# Side-chain changes in a nanobody designed against a DUF86 domain-containing protein

The target is a DUF86 domain-containing protein from Methanosarcinales.

Target sequence: MTQKDRYLSKFERFIREEEFILTHRIEDEVTERALLYALEVAIEISMDIIAMKIRDMGLKVEDDATNIERITREGILSTSEADFLRQMNGVRNFIVHRYNHLDMDIINEALSRIDELKGIIVKIAEY

Starting nanobody, numbered sequentially along the chain: QVQLQESGGGLVQAGGSLRLSCAASGSIAFILLMGWYRQAPGKQRELVAHSSSGGTETYADSVKGRFTISRDNAKNTVYLQMNSLKPEDTAVYYCNALILNEDGIVREYWGQGTQVTVSS

All structures and binding effects described here come from modelling, and none is an experimental observation.

## 1. Thr58Pro + Leu98Gly

The starting nanobody is the first template. Its Thr58, in CDR2, rests against target Leu22, and its Leu98, in CDR3, against target Val122. Changing both is predicted to be strongly deleterious, and the template is kept. The variant has no reliable bound pose. Glycine removes a hydrophobic side chain and proline restricts the backbone, so either could be responsible.

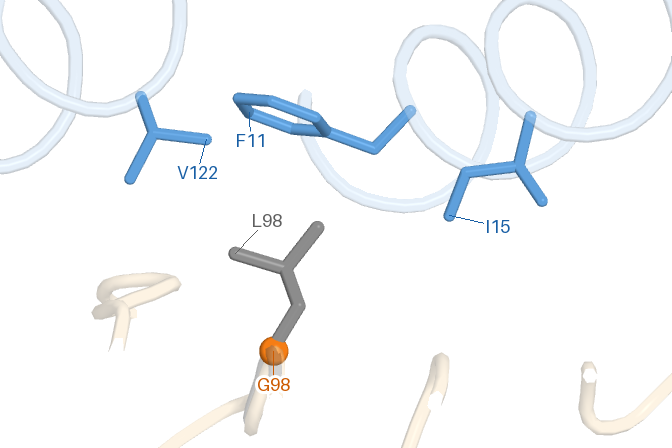
Leu98Gly overlaid on the template's pose near target Phe11, Ile15 and Val122, with the old side chain gray, the new one orange and target residues blue. Throughout, dashed lines are the polar contacts of just the one model drawn; the text goes by what most predictions agree on, which may be fewer bonds.

## 2. Ser51Arg + Leu100Phe

Ser51 in CDR2 has no consistent contact with the target, while Leu100 in CDR3 lies against target Leu8. The pair is predicted to be neutral and is not adopted. Arg51 makes no lasting contact either, whereas Phe100 retains target Leu8 and also reaches Lys4. There seems to be room for a ring at position 100, although the added contact brings this pair no net gain.

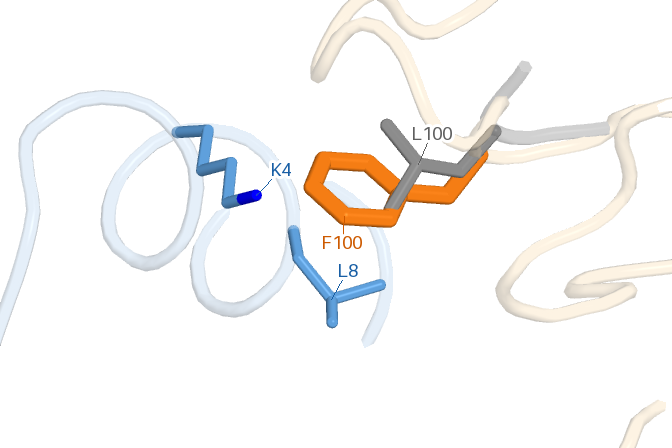
Leu100Phe beside target Lys4 and Leu8.

## 3. Leu32Tyr + Ser52Arg

Leu32 in CDR1 sits on a hydrophobic patch formed by target Leu8, Phe11 and Ile15. The nanobody's Ser52, in CDR2, hydrogen-bonds to target Glu19. These changes are predicted to be highly deleterious, so the template stands. No binding arrangement emerges with confidence. Arginine is a reasonable partner for glutamate, while tyrosine may be too bulky for the space leucine occupies, but this trial cannot separate their effects.

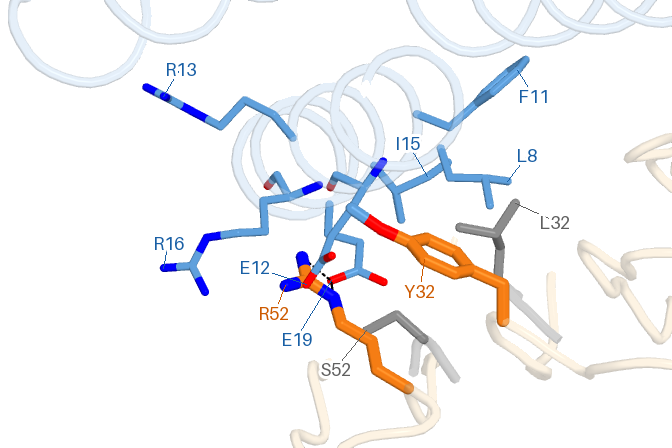
Leu32Tyr + Ser52Arg, with target residues including Leu8, Phe11, Ile15, Arg16 and Glu19.

## 4. Leu98Phe + Val106Tyr

Two aliphatic CDR3 residues become aromatic: Leu98, which touches target Val122, and Val106, which touches target Phe11. The predicted effect is severely deleterious, and both are discarded. The variant cannot be placed reliably on the target. One or both rings may crowd the interface, since hydrophobic side chains must match the available shape as well as the chemistry.

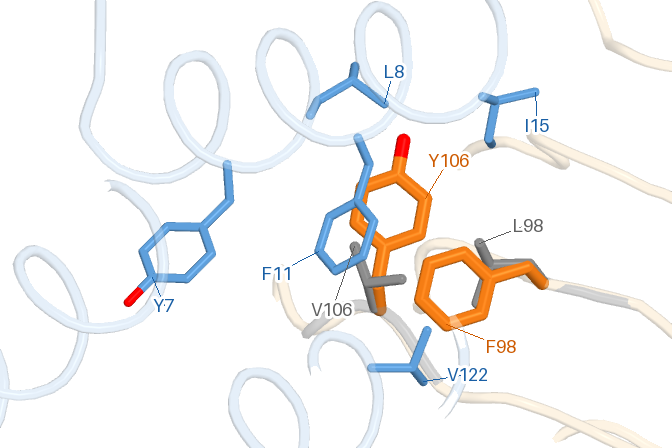
Leu98Phe + Val106Tyr superimposed on the template's pose, near target Tyr7, Phe11, Ile15 and Val122.

## 5. Leu32Met + Ser52Gly

The changes fall on Leu32, which covers target Leu8, Phe11 and Ile15, and on Ser52, the hydrogen-bond partner of target Glu19. Together they are predicted to be strongly deleterious, leaving the template unchanged. The bound pose becomes uncertain. Glycine lacks the hydroxyl that engages the glutamate, and flexible methionine may fit the patch less snugly than branched leucine. Either loss could matter.

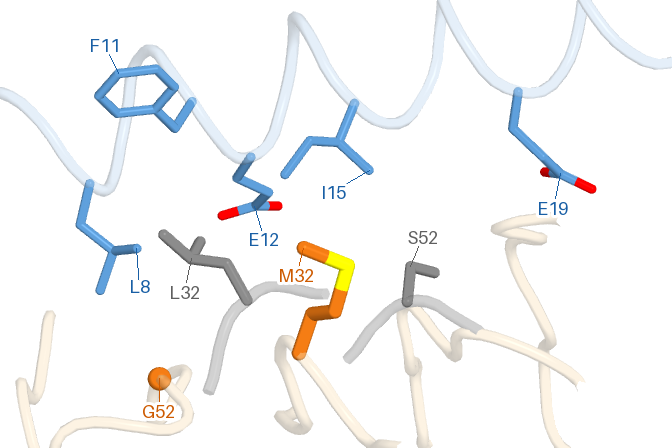
Leu32Met + Ser52Gly with target Leu8, Phe11, Glu12, Ile15 and Glu19.

## 6. Phe30Tyr + Leu98Glu

Phe30 in CDR1 leans on target Leu8, and Leu98 in CDR3 on target Val122. A large deleterious effect is predicted for the combination, which is set aside. No dependable complex is obtained. Glutamate places a charge against a nonpolar surface, where shedding water is costly. That is the likelier cause, though the hydroxyl added at position 30 cannot be excluded.

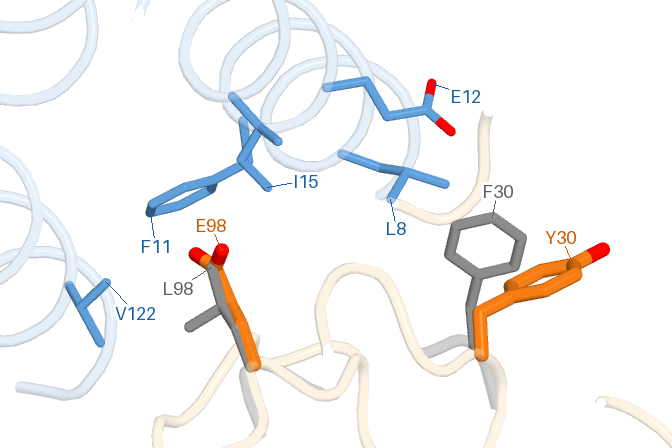
Phe30Tyr + Leu98Glu laid over the template's pose, with target Leu8, Phe11, Glu12, Ile15 and Val122.

## 7. Leu32Tyr + Asp103Asn

Replacement of Leu32, on the target's Leu8, Phe11 and Ile15 patch, is now paired with a change to CDR3 Asp103, which only grazes target Lys4. This variant is also predicted to be highly deleterious and is dropped. Its position on the target is unresolved. Tyr32 is common to trials 3 and 7, and Asp103 is peripheral, so suspicion falls on the ring, although it is not tested alone.

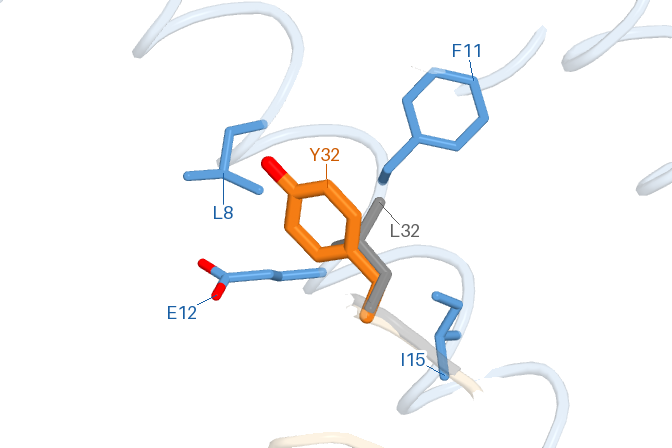
Leu32Tyr overlaid on the template's pose beside target Leu8, Phe11, Glu12 and Ile15.

## 8. Val106Arg + Arg107Met

In CDR3, Val106 contacts target Phe11 and Arg107 lies along target Glu126. Replacing the two is predicted to be severely deleterious, and the template remains. The modelling settles on no convincing pose. The changes put a long, charged side chain at a hydrophobic contact and remove a positive charge from beside a glutamate, both plausible penalties.

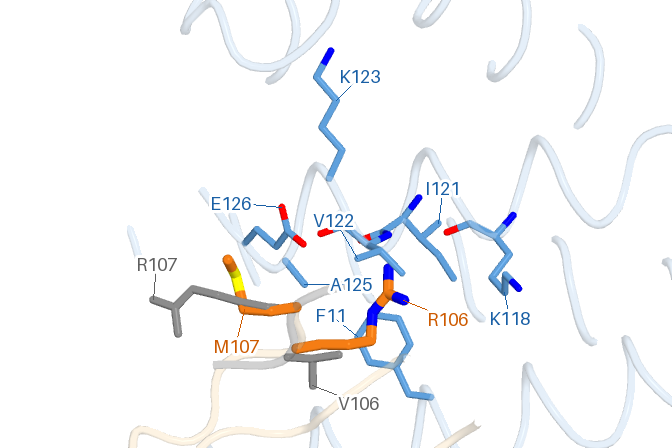
Val106Arg + Arg107Met superimposed on the template's pose, with target residues including Phe11, Lys118, Val122 and Glu126.

## 9. Arg107Asp

Here the only change is to Arg107, the CDR3 residue lying against target Glu126. The charge reversal is predicted to be strongly deleterious and is rejected. It suffices to leave the variant without a reliable pose. Aspartate probably repels the glutamate and is too short to reproduce arginine's packing. Loss of this arginine may therefore have contributed in trial 8.

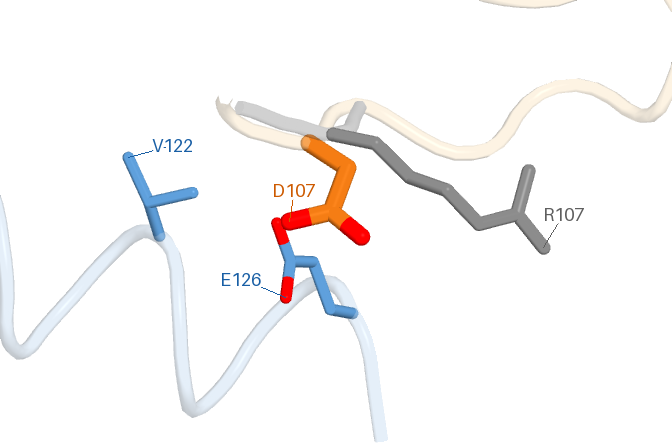
Arg107Asp placed on the template's pose near target Val122 and Glu126.

## 10. Leu98Asn

The nanobody's Leu98, in contact with target Val122, is exchanged for a polar residue of similar size. The prediction is again a large deleterious effect, so leucine stays. No well-defined complex results. An amide probably makes a poor partner for this nonpolar site. Together with the variants carrying glycine, phenylalanine or glutamate, this suggests that position 98 needs both hydrophobicity and roughly leucine's shape.

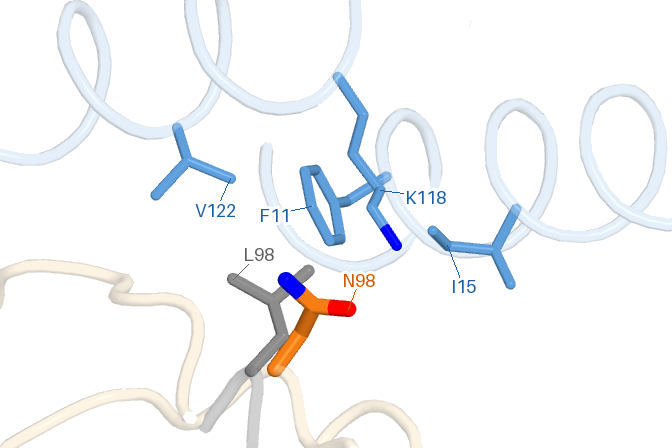
Leu98Asn among target Phe11, Ile15, Lys118 and Val122.

## 11. Leu100Tyr

Leu100, the CDR3 residue resting on target Leu8, is changed on its own. Tyrosine is predicted to be beneficial, and this variant becomes the template. Tyr100 lies against both Lys4 and Leu8 of the target, so its broader face may cover more of the helix. Phenylalanine reaches the same residues in trial 2 without a gain. The contacts do not explain the difference, which could reflect the hydroxyl or the accompanying Ser51Arg in that trial.

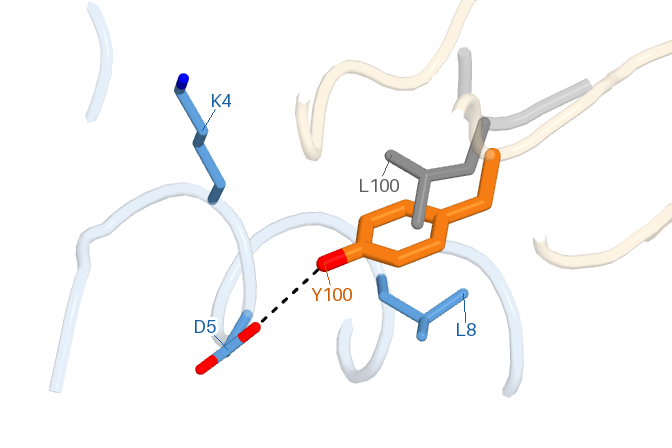
Leu100Tyr beside target Lys4, Asp5 and Leu8.

## 12. Phe30Lys + Glu108Gln

In the new template, Phe30 of CDR1 only brushes target Leu8 and Glu12, while Glu108 of CDR3 forms a backbone hydrogen bond with target Glu126. A beneficial effect is predicted, and both changes are carried forward. Lys30 forms a salt bridge with target Glu12, against which the nanobody's Leu32 no longer packs. Gln108 preserves the backbone bond while removing a negative charge near target Glu126. Both changes plausibly suit these acidic sites, but their contributions cannot be separated.

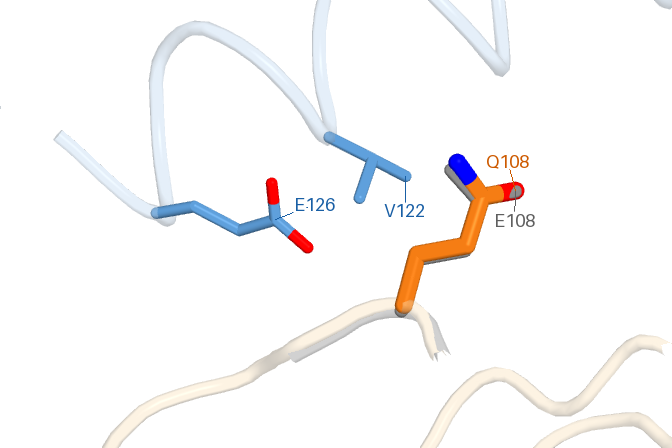
Glu108Gln with target Val122 and Glu126.

## 13. Ile105Leu + Val106Ile

Ile105 in CDR3 makes only glancing contact with target Ala125, and its neighbour Val106 touches target Phe11. These conservative changes are predicted to be neutral and are not retained. Leu105 has no persistent contact, while Ile106 spreads over target Tyr7, Leu8 and Phe11. Position 106 apparently accepts a slightly larger aliphatic residue, but wider contact does not guarantee a gain.

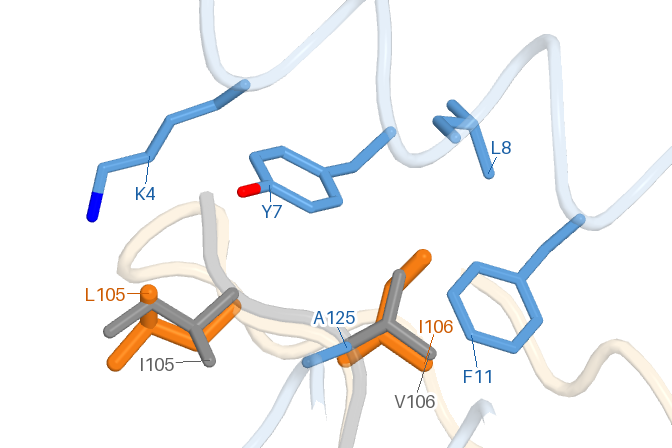
Ile105Leu + Val106Ile with target Lys4, Tyr7, Leu8, Phe11 and Ala125.

## 14. Ser52Arg + Thr58Val

Both changes are in CDR2, where Ser52 hydrogen-bonds to target Glu19 and Thr58 lies against target Glu19 and Leu22. The pair is predicted to be beneficial and gives the next template. Arg52 forms a salt bridge with target Glu19 and runs along Ile15 and Arg16. Val58 keeps threonine's contacts, and the nanobody's Thr56 gains a backbone hydrogen bond with target Glu19.

The gain could come from the charge pairing, from a more hydrophobic neighbour for target Leu22, or from both. That Arg52 is accommodated here further implicates Tyr32 in trial 3, although the templates differ.

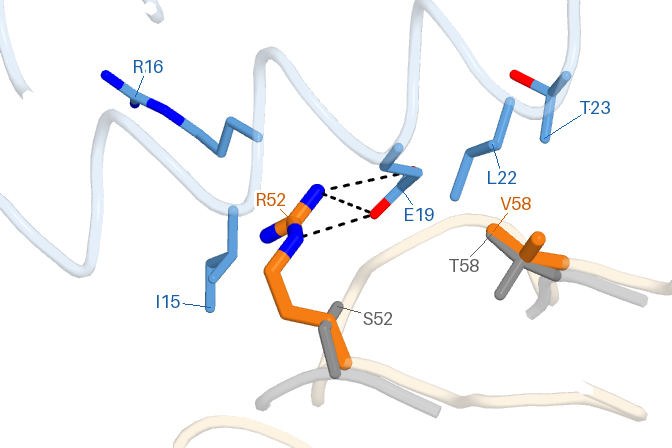
Ser52Arg + Thr58Val alongside target Ile15, Arg16, Glu19, Leu22 and Thr23.

## 15. Leu32Ile + Gln108Asn

At this stage the nanobody's Leu32 packs against target Leu8, and its Gln108 holds the backbone hydrogen bond with target Glu126. The predicted outcome is neutral, so the template is kept. Ile32 maintains the contact, and Asn108 keeps the bond while also touching target Val122. Elsewhere, the nanobody's His50 gains a hydrogen bond to target Glu18. The tolerance probably reflects isoleucine's resemblance to leucine and the limited dependence of a backbone bond on side-chain length.

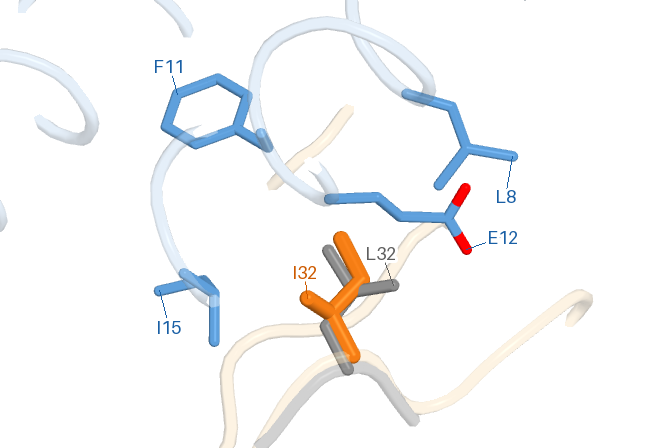
Leu32Ile with target Leu8, Phe11, Glu12 and Ile15.

## 16. Tyr100Trp

Tyr100 in CDR3, which in this template rests on target Leu8, is given a larger ring system. Tryptophan is predicted to be neutral, and tyrosine is retained. Trp100 meets the same target leucine and finds no new partner, suggesting that the extra bulk is accommodated but unused.

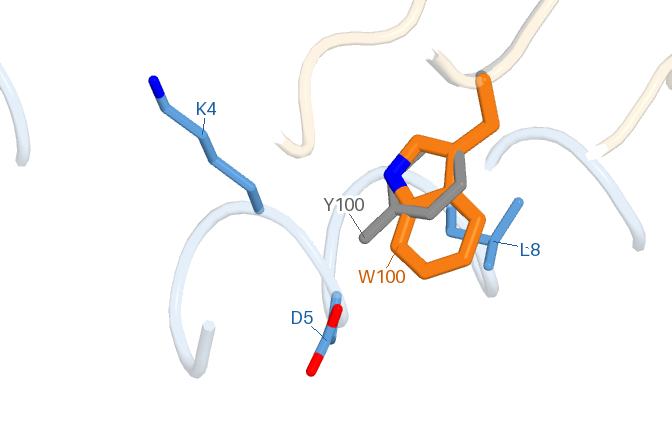
Tyr100Trp near target Lys4, Asp5 and Leu8.

## The final design and what the target favors

The best design is the template from trial 14, carrying Phe30Lys + Ser52Arg + Thr58Val + Leu100Tyr + Glu108Gln. It is predicted to be a large improvement on the starting nanobody, and its interface is modelled with confidence.

Final sequence: QVQLQESGGGLVQAGGSLRLSCAASGSIAKILLMGWYRQAPGKQRELVAHSRSGGTEVYADSVKGRFTISRDNAKNTVYLQMNSLKPEDTAVYYCNALIYNEDGIVRQYWGQGTQVTVSS

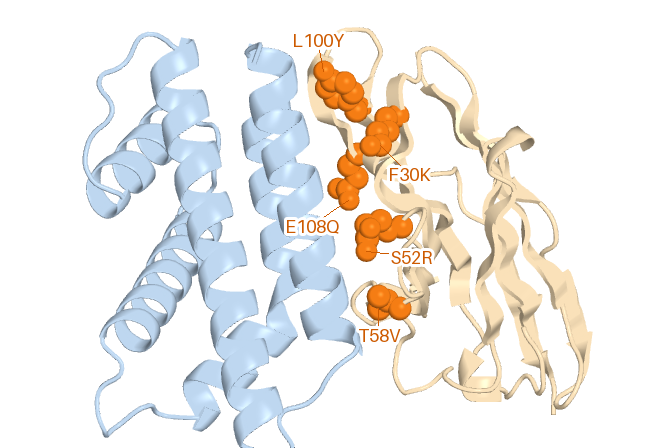
The whole final complex, with the target pale blue, the nanobody pale orange and side chains that differ from the start as orange spheres.

The predictions favor closely fitted aliphatic side chains on the target's hydrophobic surface: Leu98 against target Val122, leucine or isoleucine at position 32 against target Leu8, and valine or isoleucine at 106 against target Phe11. Position 100 has room for a ring over target Leu8, with tyrosine preferred to leucine and tryptophan adding nothing further.

Around these contacts, the favored design meets the target's glutamates with basic residues: Lys30 at target Glu12, Arg52 at target Glu19 and Arg107 at target Glu126. It also places Val58 on target Leu22 and an uncharged amide at position 108. Support for the residues at 30, 52, 58 and 108 comes from paired changes. Unchanged nanobody residues complete the interface, though their importance is untested. Framework Tyr37 hydrogen-bonds to target Asp115 and Lys118, framework Asp61 forms a salt bridge with target Arg25, Leu33 touches target Lys118, and Thr56 engages target Glu19.

The predictions argue most directly against a polar residue at position 98 and a negative charge at 107. Less certainly, because they appear only in pairs, they disfavor aromatic rings at 32, 98 and 106, methionine at 32 or 107, arginine at 106, glycine at 52 or 98, and proline at 58.